Mutating an antibody Fv against the sporulation protein YabP

The starting design was an antibody Fv that sat against strands and an adjoining loop of YabP, a sporulation protein from Eubacteriales. All structures and binding outcomes described here were computed, not measured.

Target sequence: MENEKRGALALENDRLTVTSVSKVISSGDKSIVLMQNKETLTITGEGLSVTEINLDSGRLSATGRVKEIRFSETLTKAGLIKKIFK

Starting design: VH: EVKLQESGPSLVKPSQTLSLTCSVTGDSVTDDMWSWIRQFPGNRLEYMGFVYVNNYTSYNPSLKSRISITRDTSKNQYYLDLNSVTTEDTAVYYCANGSLQYWGQGTTVTVSS VL: DIELTQSPATLSVTPGNSVSISCRASQSLVSDSGRNALFWYQQKSHESPRLLIKYASTLESGIPSRFSGSGSGTDFTLSINSVETEDLAVYFCQQSQSTPKTFGGGTKLEIK

The two are predicted to dock like this:
């Protein structure tokens, strides 16, 4: 069965690895935007290049210089409805 | 419901390029990962590759530089191009989404002179 | 590439009996999330493959409960409890742990 693992992020030198990736929203040399579980991660940097995407295992790998990693909660349509009725 | 349908020639001559189209309904080609799989005589299945966001592609190394998978978001279609085919490329070709949950019906391609 | 070895190649069964199909991987299929990236498909004659089991043991929506999957790491089993005549098909395992995705060689289920 599925494990309740939180996503992880590892940055070593010029290599970035992100786990529990459910979707990649956009990617470019200056930014990568993806969903890790229910959170949106915005990775900002220079020379970013995605080297692997495997959504069945939930892995994304990239190279390049990372400047900032921003986490923000993403509200789904269902999540918004729950918030209103609480 | 997501539906996929392959189209293209059923006969291709050796050394030519095999070109197939997958038409997608019920989902946007932009929003998901889209795959090609082929099935050889004798039932062996081979995953060929996918195209995803920002035209990111990943290809089976066994196909090396012969394969190209592209998409046209305005037509909601994605494509397979396989260069320099031989009789060993004779197979049923399937399009499918990234999780391989939704498959097209498959199209038989014969490579023969 | 991760190689998947299925056994047996062919299996013949009388309706109402149960069967098991084995899939062995050349490497562990445990993903970073802790799930086994192993999937089972059914392919009937002249049809495309149909997803049965996700992540080794999760039954796909709309699939009869007589189908089940088990196993972890490198050894996996598809079980069909009380086989029905409509289960005549070739069954494939498929891994998504490592690129490229690969399939097992298939197991043909014949109904006596």
């Amino acid at each position: 069965m599925e494990n309740e693992k939180r996503g992880a992020l590892a940055l070593e030198n010029d290599r970035l690895t992100v786990t529990s990736v459910s979707k990649v929203i956009s990617s470019g040399d200056k930014s990568i935007v993806l969903m890790q579980n229910k959170e949106t991660l915005t990775i900002t940097g220079e020379g970013l290049s995605v080297t692997e995407i495997n959504l069945d295992s939930g892995r994304l790998s990239a190279t390049g210089r990372v400047k900032e990693i921003r986490f923000s909660e993403t509200l789904t349509k269902a999540g918004l409805i729950k918030k209103i009725f609480k | 419901e997501v539906k996929l349908q392959e189209s293209g020639p059923s006969l291709v001559k050796p050394s030519q390029t095999l070109s197939l189209t997958c038409s997608v309904t019920g989902d946007s080609v932009t929003d998901d990962m889209w795959s090609w799989i082929r099935q050889f005589p004798g039932n062996r299945l081979e995953y060929m590759g996918f195209v995803y966001v920002n035209n990111y592609t990943s290809y089976n190394p066994s196909l090396k530089s012969r394969i190209s998978i592209t998409r046209d978001t305005s037509k909601n279609q994605y494509y397979l191009d396989l260069n320099s085919v031989t009789t060993e490329d004779t197979a049923v070709y399937y399009c499918a989404n990234g999780s391989l949950q939704y498959w097209g019906q498959g199209t038989t391609v014969t490579v023969s002179s | 590439d991760i190689e998947l070895t299925q056994s047996p190649a062919t299996l013949s069964v009388t309706p109402g009996n149960s069967v098991s199909i084995s899939c062995r991987a050349s490497q562990s299929l445990v993903s970073d999330s802790g799930r086994n990236a192993l999937f089972w498909y059914q392919q009937k004659s002249h049809e495309s493959p149909r997803l049965l089991i996700k992540y080794a043991s999760t039954l796909e929506s709309g699939i009869p409960s007589r189908f089940s999957g088990s196993g972890s790491g490198t050894d996996f089993t598809l079980s069909i409890n009380s086989v029905e005549t409509e289960d005549l098909a070739v069954y494939f395992c498929q891994q998504s742990q490592s690129t490229p995705k690969t399939f097992g060689g298939g197991t043909k289920l014949e109904i006596k």

Residues are numbered sequentially along each chain, not by an antibody scheme. VH lay mainly against the strands. VH Y52 hydrogen-bonded to the backbone of target V24 and packed against target V24, I53 and L55, with VH M33, V53 and Y56 extending this hydrophobic patch. VL held the loop around target D56, which formed a salt bridge with VL K101 and hydrogen bonds with VL S96 and Y55. Nearby, VL D32 paired with target R59.

1. Mutating VL G to T at position 34, R to G at position 35 and S to A at position 98 had no appreciable effect on predicted binding. VL T34 reached the backbone of target D56 and rested on target S57, while VL G35 lost the arginine's faint contacts and VL A98 stayed peripheral. VL F39 also eased off target D56, so gains and losses may have cancelled. The starting design remained the baseline.

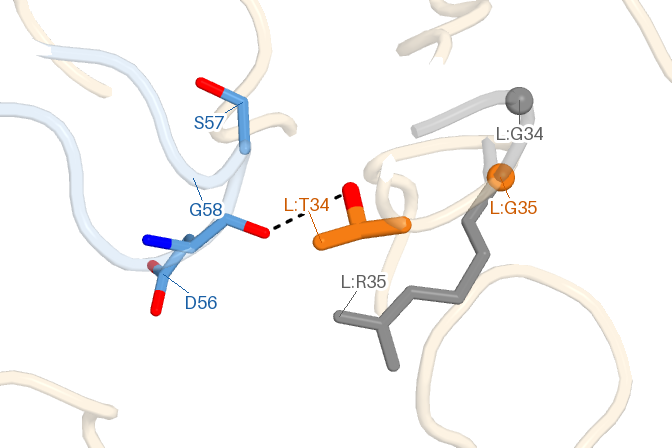
VL G to T at position 34 and R to G at position 35 near target D56, S57 and G58, with the old binder overlaid on the new pose, old side chains gray, new ones orange and target residues blue. Each close-up shows one of several predicted models, with close polar atoms joined by dashes; the discussion ignores those that don't recur across predictions.

2. With G to A at position 34 of VL applied, predicted binding was maintained. The glycine had only grazed target K5, and alanine made no lasting contact, so little seemed to be at stake. The mutation was not kept.

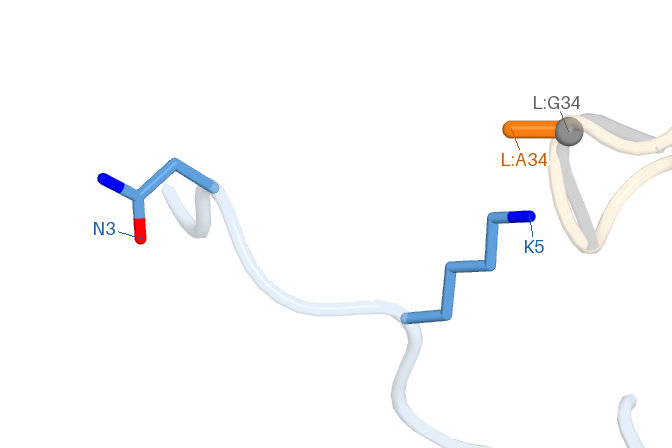
VL G to A at position 34, with target N3 and K5.

3. In the mutant with G to H at position 34 of VL, the modelled interaction was preserved. The larger histidine packed against target K5, but this added contact brought no evident benefit, and the baseline stood.

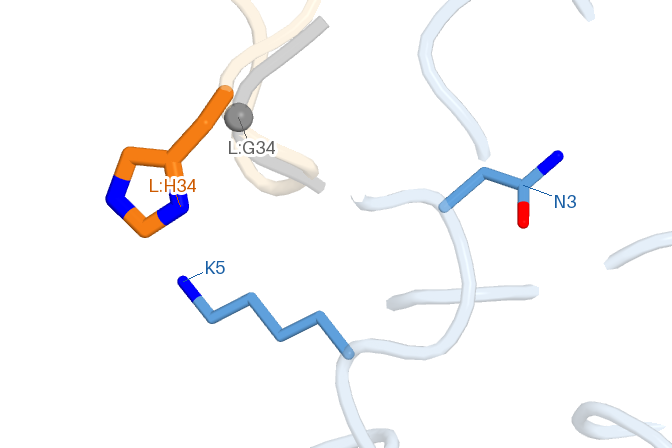
VL G to H at position 34, with target N3 and K5.

4. The complex bearing K to L at position 101 of VL was predicted to be far looser than the baseline. Lysine had formed a salt bridge with target D56, and the mutant could not be placed reliably on the target. Leucine probably left that carboxylate without a countercharge. Lysine was retained.

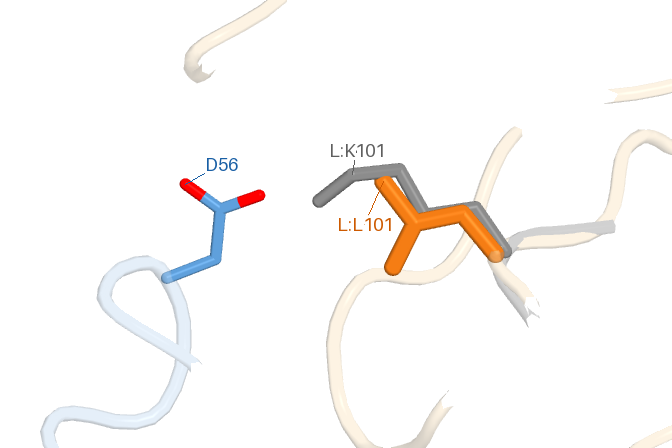
VL K to L at position 101, overlaid on the earlier pose beside target D56.

5. Mutating Y to F at position 56 of VH and T to N at position 99 of VL improved predicted binding. Without its hydroxyl, the VH ring kept its contacts with target V50 and I53 and added target T51 and E52. VL T99 had merely brushed target E52, whereas the asparagine amide hydrogen-bonded to target N54 and the backbone of target I53. Either change could explain the gain, and both entered the baseline.

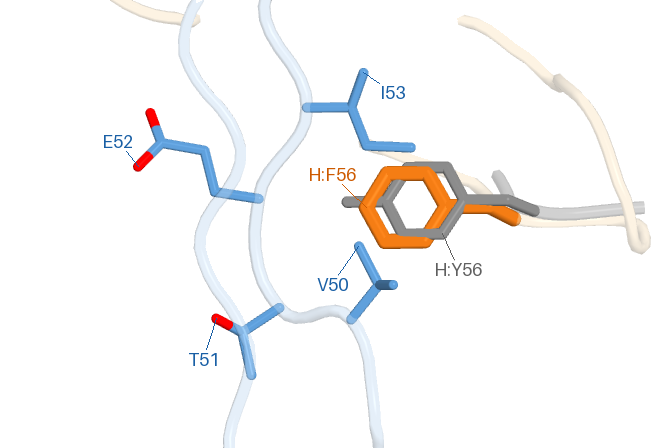
VH Y to F at position 56, with target V50, T51, E52 and I53.

6. With VL D to S at position 32, Y to W at position 55 and N to I at position 99 applied, predicted binding was reduced. VL S32 traded the salt bridge to target R59 for a hydrogen bond to the backbone of target S57, and VL W55 leaned on target D56. VL I99 packed against target E52 but could not replace the asparagine's hydrogen bonds. Lost polar contacts may have outweighed the new packing, and the mutant was discarded.

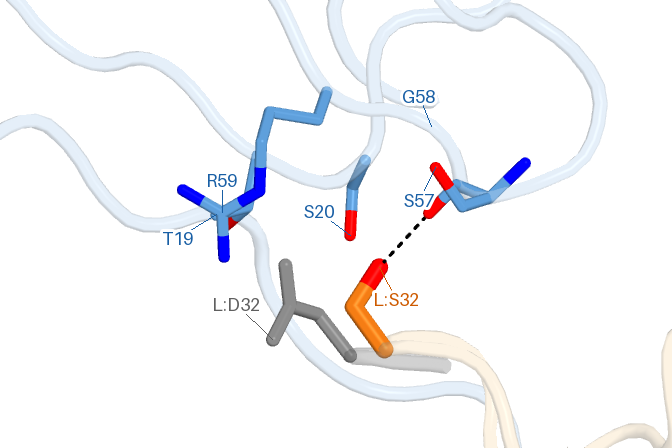
VL D to S at position 32, with target T19, S57 and R59.

7. In the mutant with Y to F at position 52 of VH, the computed interaction was greatly weakened. The ring still met target V24 and I53, but lost the hydrogen bond to the target V24 backbone and the contact with target L55. VH V53 also slipped off target V24. The hydroxyl apparently anchored this patch to the strand, and tyrosine stayed.

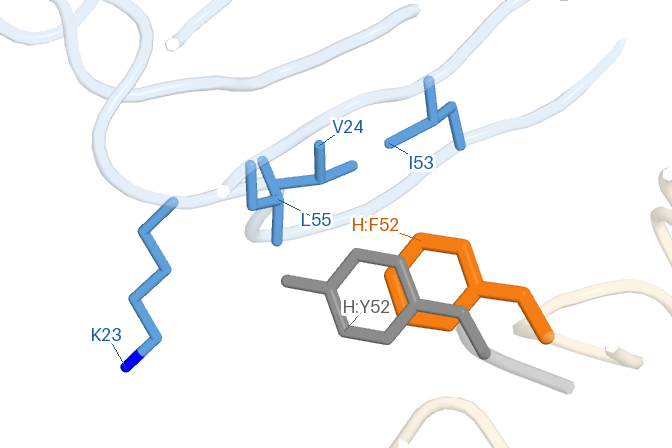
VH Y to F at position 52, with target V24, I53 and L55.

8. The complex bearing VH V to S at position 53, VH G to R at position 98 and VL S to N at position 96 was expected to be far looser than the baseline. VH V53 had covered target V24, VH G98 had lain just beside target D56, and VL S96 had hydrogen-bonded to target N54 and D56. Larger side chains may have crowded the loop, but no dependable pose emerged to show it. None was kept.

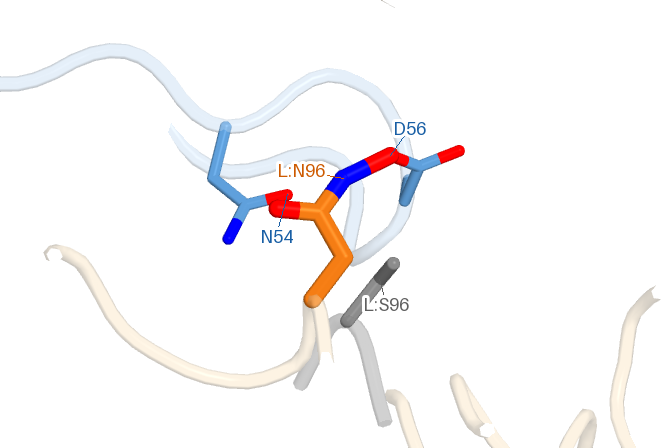
VL S to N at position 96, with target N54 and D56.

9. Mutating VL D to Y at position 32 and S to L at position 96 severely weakened predicted binding. Tyrosine lacked the charge that had paired with target R59, and leucine lacked a hydroxyl for target D56. Either loss could have mattered, though the mutant's placement was too uncertain to tell. The baseline was unchanged.

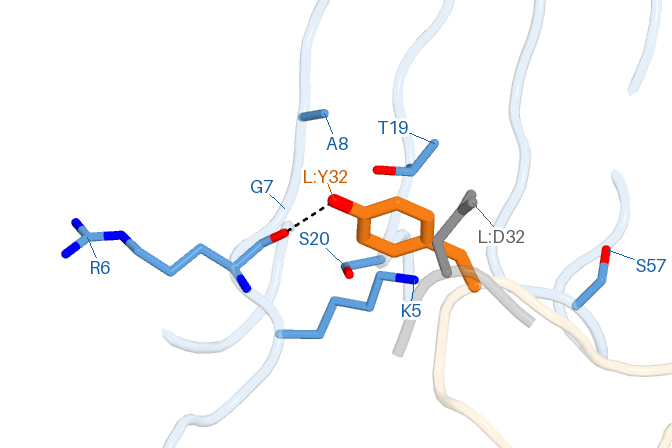
VL D to Y at position 32, with target K5, T19, S20 and S57.

10. With VH N to S at position 54, VL S to D at position 31 and VL S to A at position 33 applied, predicted binding was enhanced. The shorter VH S54 kept the hydrogen bond to the target S27 backbone and also packed against that residue. VL D31 still rested on target S57, and VL A33 still grazed target K5. Elsewhere, VL R35 and Q97 gained hydrogen bonds to target D56 and R59 respectively, while VL N99 lost one to target N54. The benefit may thus have been partly indirect. All three mutations were carried forward.

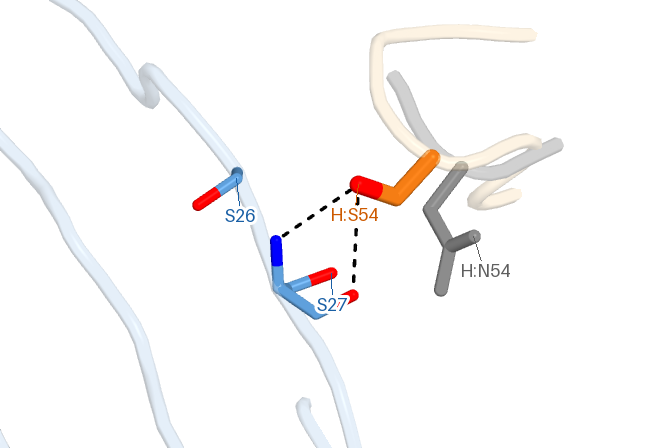
VH N to S at position 54, with target S26 and S27.

11. In the mutant with S to E at position 98 of VL, the modelled interaction was preserved. Serine had lightly touched target N54 and R59. Glutamate only skimmed target N54 and formed no salt bridge with the arginine, so its charge seemingly went unused. It was not adopted.

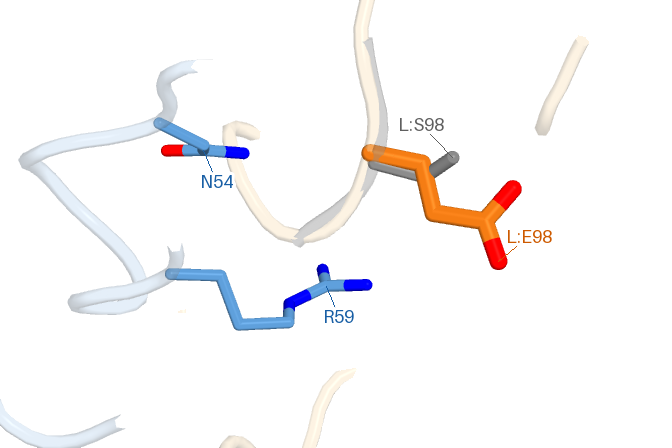
VL S to E at position 98, with target N54 and R59.

12. The complex bearing D to S at position 32 of VL was predicted to be about as tight as the baseline. Both residues packed against target T19, and in this baseline the aspartate showed no salt bridge to lose. This suggested that the other mutations had hurt mutant 6, although its background differed. Aspartate remained.

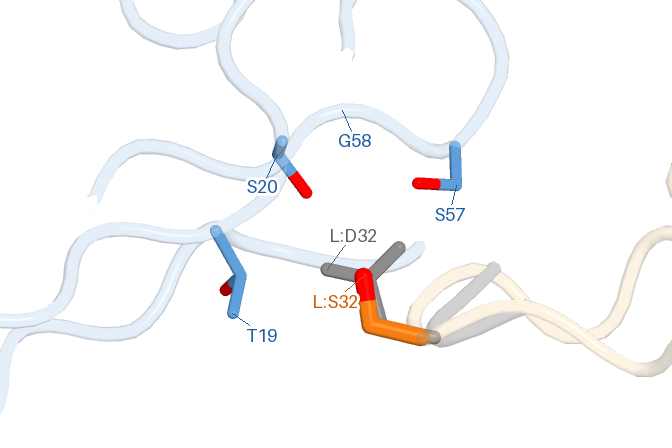
VL D to S at position 32, with target T19, S20, S57 and G58.

13. Mutating A to V at position 37 of VL improved predicted binding. Alanine had made no consistent contact, whereas the branched valine reached target D56 and S57, probably filling a gap beside the loop. VL Q97 lost its hydrogen bond to target R59, yet this mutant became the baseline.

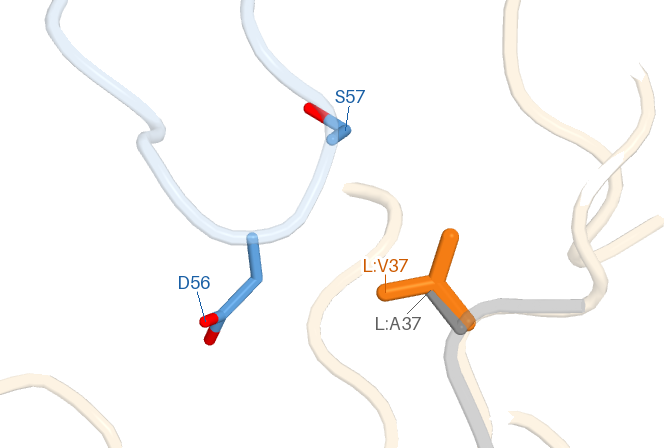
VL A to V at position 37, with target D56 and S57.

14. With VH V to Y at position 53 and S to R at position 99 applied, predicted binding was reduced. VH R99 turned a faint contact with target D56 into a salt bridge. However, the bulky VH Y53 lay on target I25 and S26 instead of V24, and VH S54 lost its hold on target S27. Disturbing the strand contacts may have cost more than the charge pair supplied. Neither mutation was kept.

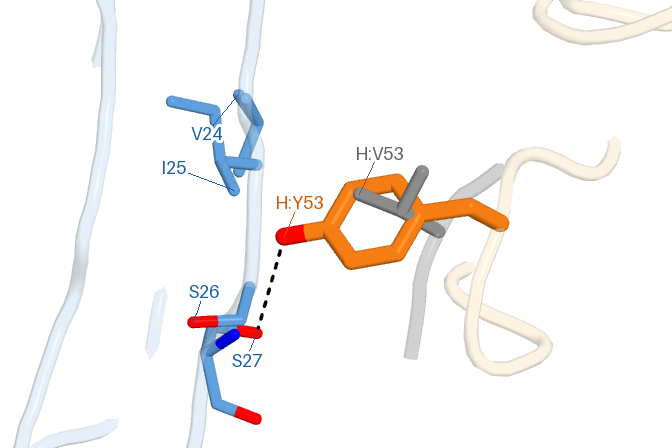
VH V to Y at position 53, with target V24, I25, S26 and S27.

15. In the mutant with VH Y to S at position 52, VH V to I at position 53 and VL F to G at position 39, the computed interaction was greatly weakened. VH S52 lost the backbone hydrogen bond and nearly all the ring's packing, and VH I53 scarcely reached target V24. VL G39 gave up a slight contact with target D56, to which VL S96 also lost its hydrogen bond. Mutant 7 pointed to loss of the tyrosine as a likely cause. The baseline stood.

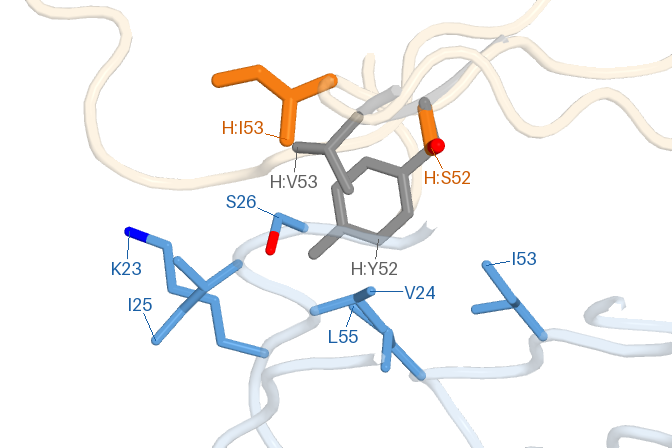
VH Y to S at position 52 and V to I at position 53, with target V24, I53 and L55.

16. The complex bearing F to M at position 39 of VL was predicted to differ little from the baseline. Phenylalanine by now only brushed target D56, so methionine's lack of contact presumably cost little. The mutation was not kept.

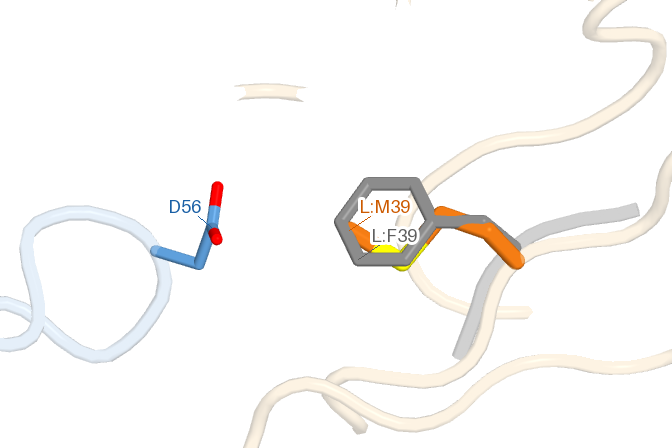
VL F to M at position 39, with target D56.

The best design was mutant 13, predicted to bind far better than the start. It carried the new residues S54 and F56 in VH, and D31, A33, V37 and N99 in VL.

Final design: VH: EVKLQESGPSLVKPSQTLSLTCSVTGDSVTDDMWSWIRQFPGNRLEYMGFVYVSNFTSYNPSLKSRISITRDTSKNQYYLDLNSVTTEDTAVYYCANGSLQYWGQGTTVTVSS VL: DIELTQSPATLSVTPGNSVSISCRASQSLVDDAGRNVLFWYQQKSHESPRLLIKYASTLESGIPSRFSGSGSGTDFTLSINSVETEDLAVYFCQQSQSNPKTFGGGTKLEIK

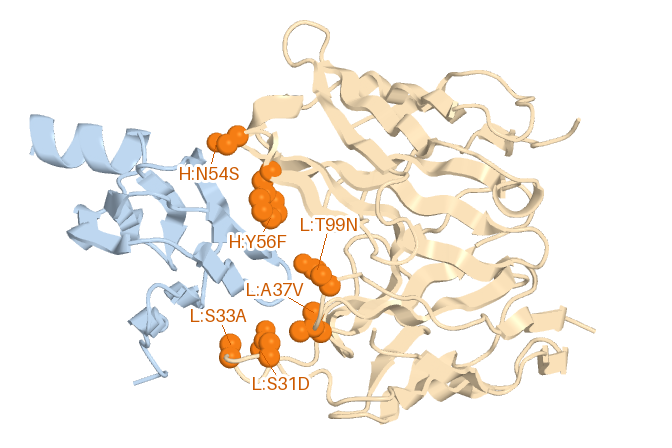
The final complex, with the target pale blue, the binder pale orange and side chains that differ from the start as orange spheres.

The predictions favored a binder that gripped both the strands and the loop of YabP. On the strands, this meant tyrosine at VH 52, with its ring on the hydrophobic patch and its hydroxyl at the target V24 backbone. Valine at VH 53, serine at VH 54 and phenylalanine at VH 56 supported it, though none was tested alone. Around target D56, the predictions favored a positive lysine at VL 101 and a compact hydrophobic valine at VL 37, probably helped by hydrogen bonding from serine at VL 96 and asparagine at VL 99. VL 34, 39 and 98 tolerated the single mutations tried. The clearest changes to avoid were removing the VH 52 hydroxyl and replacing the VL 101 charge with leucine, while larger residues at VH 53 or VL 96 appeared only in combinations predicted to bind worse.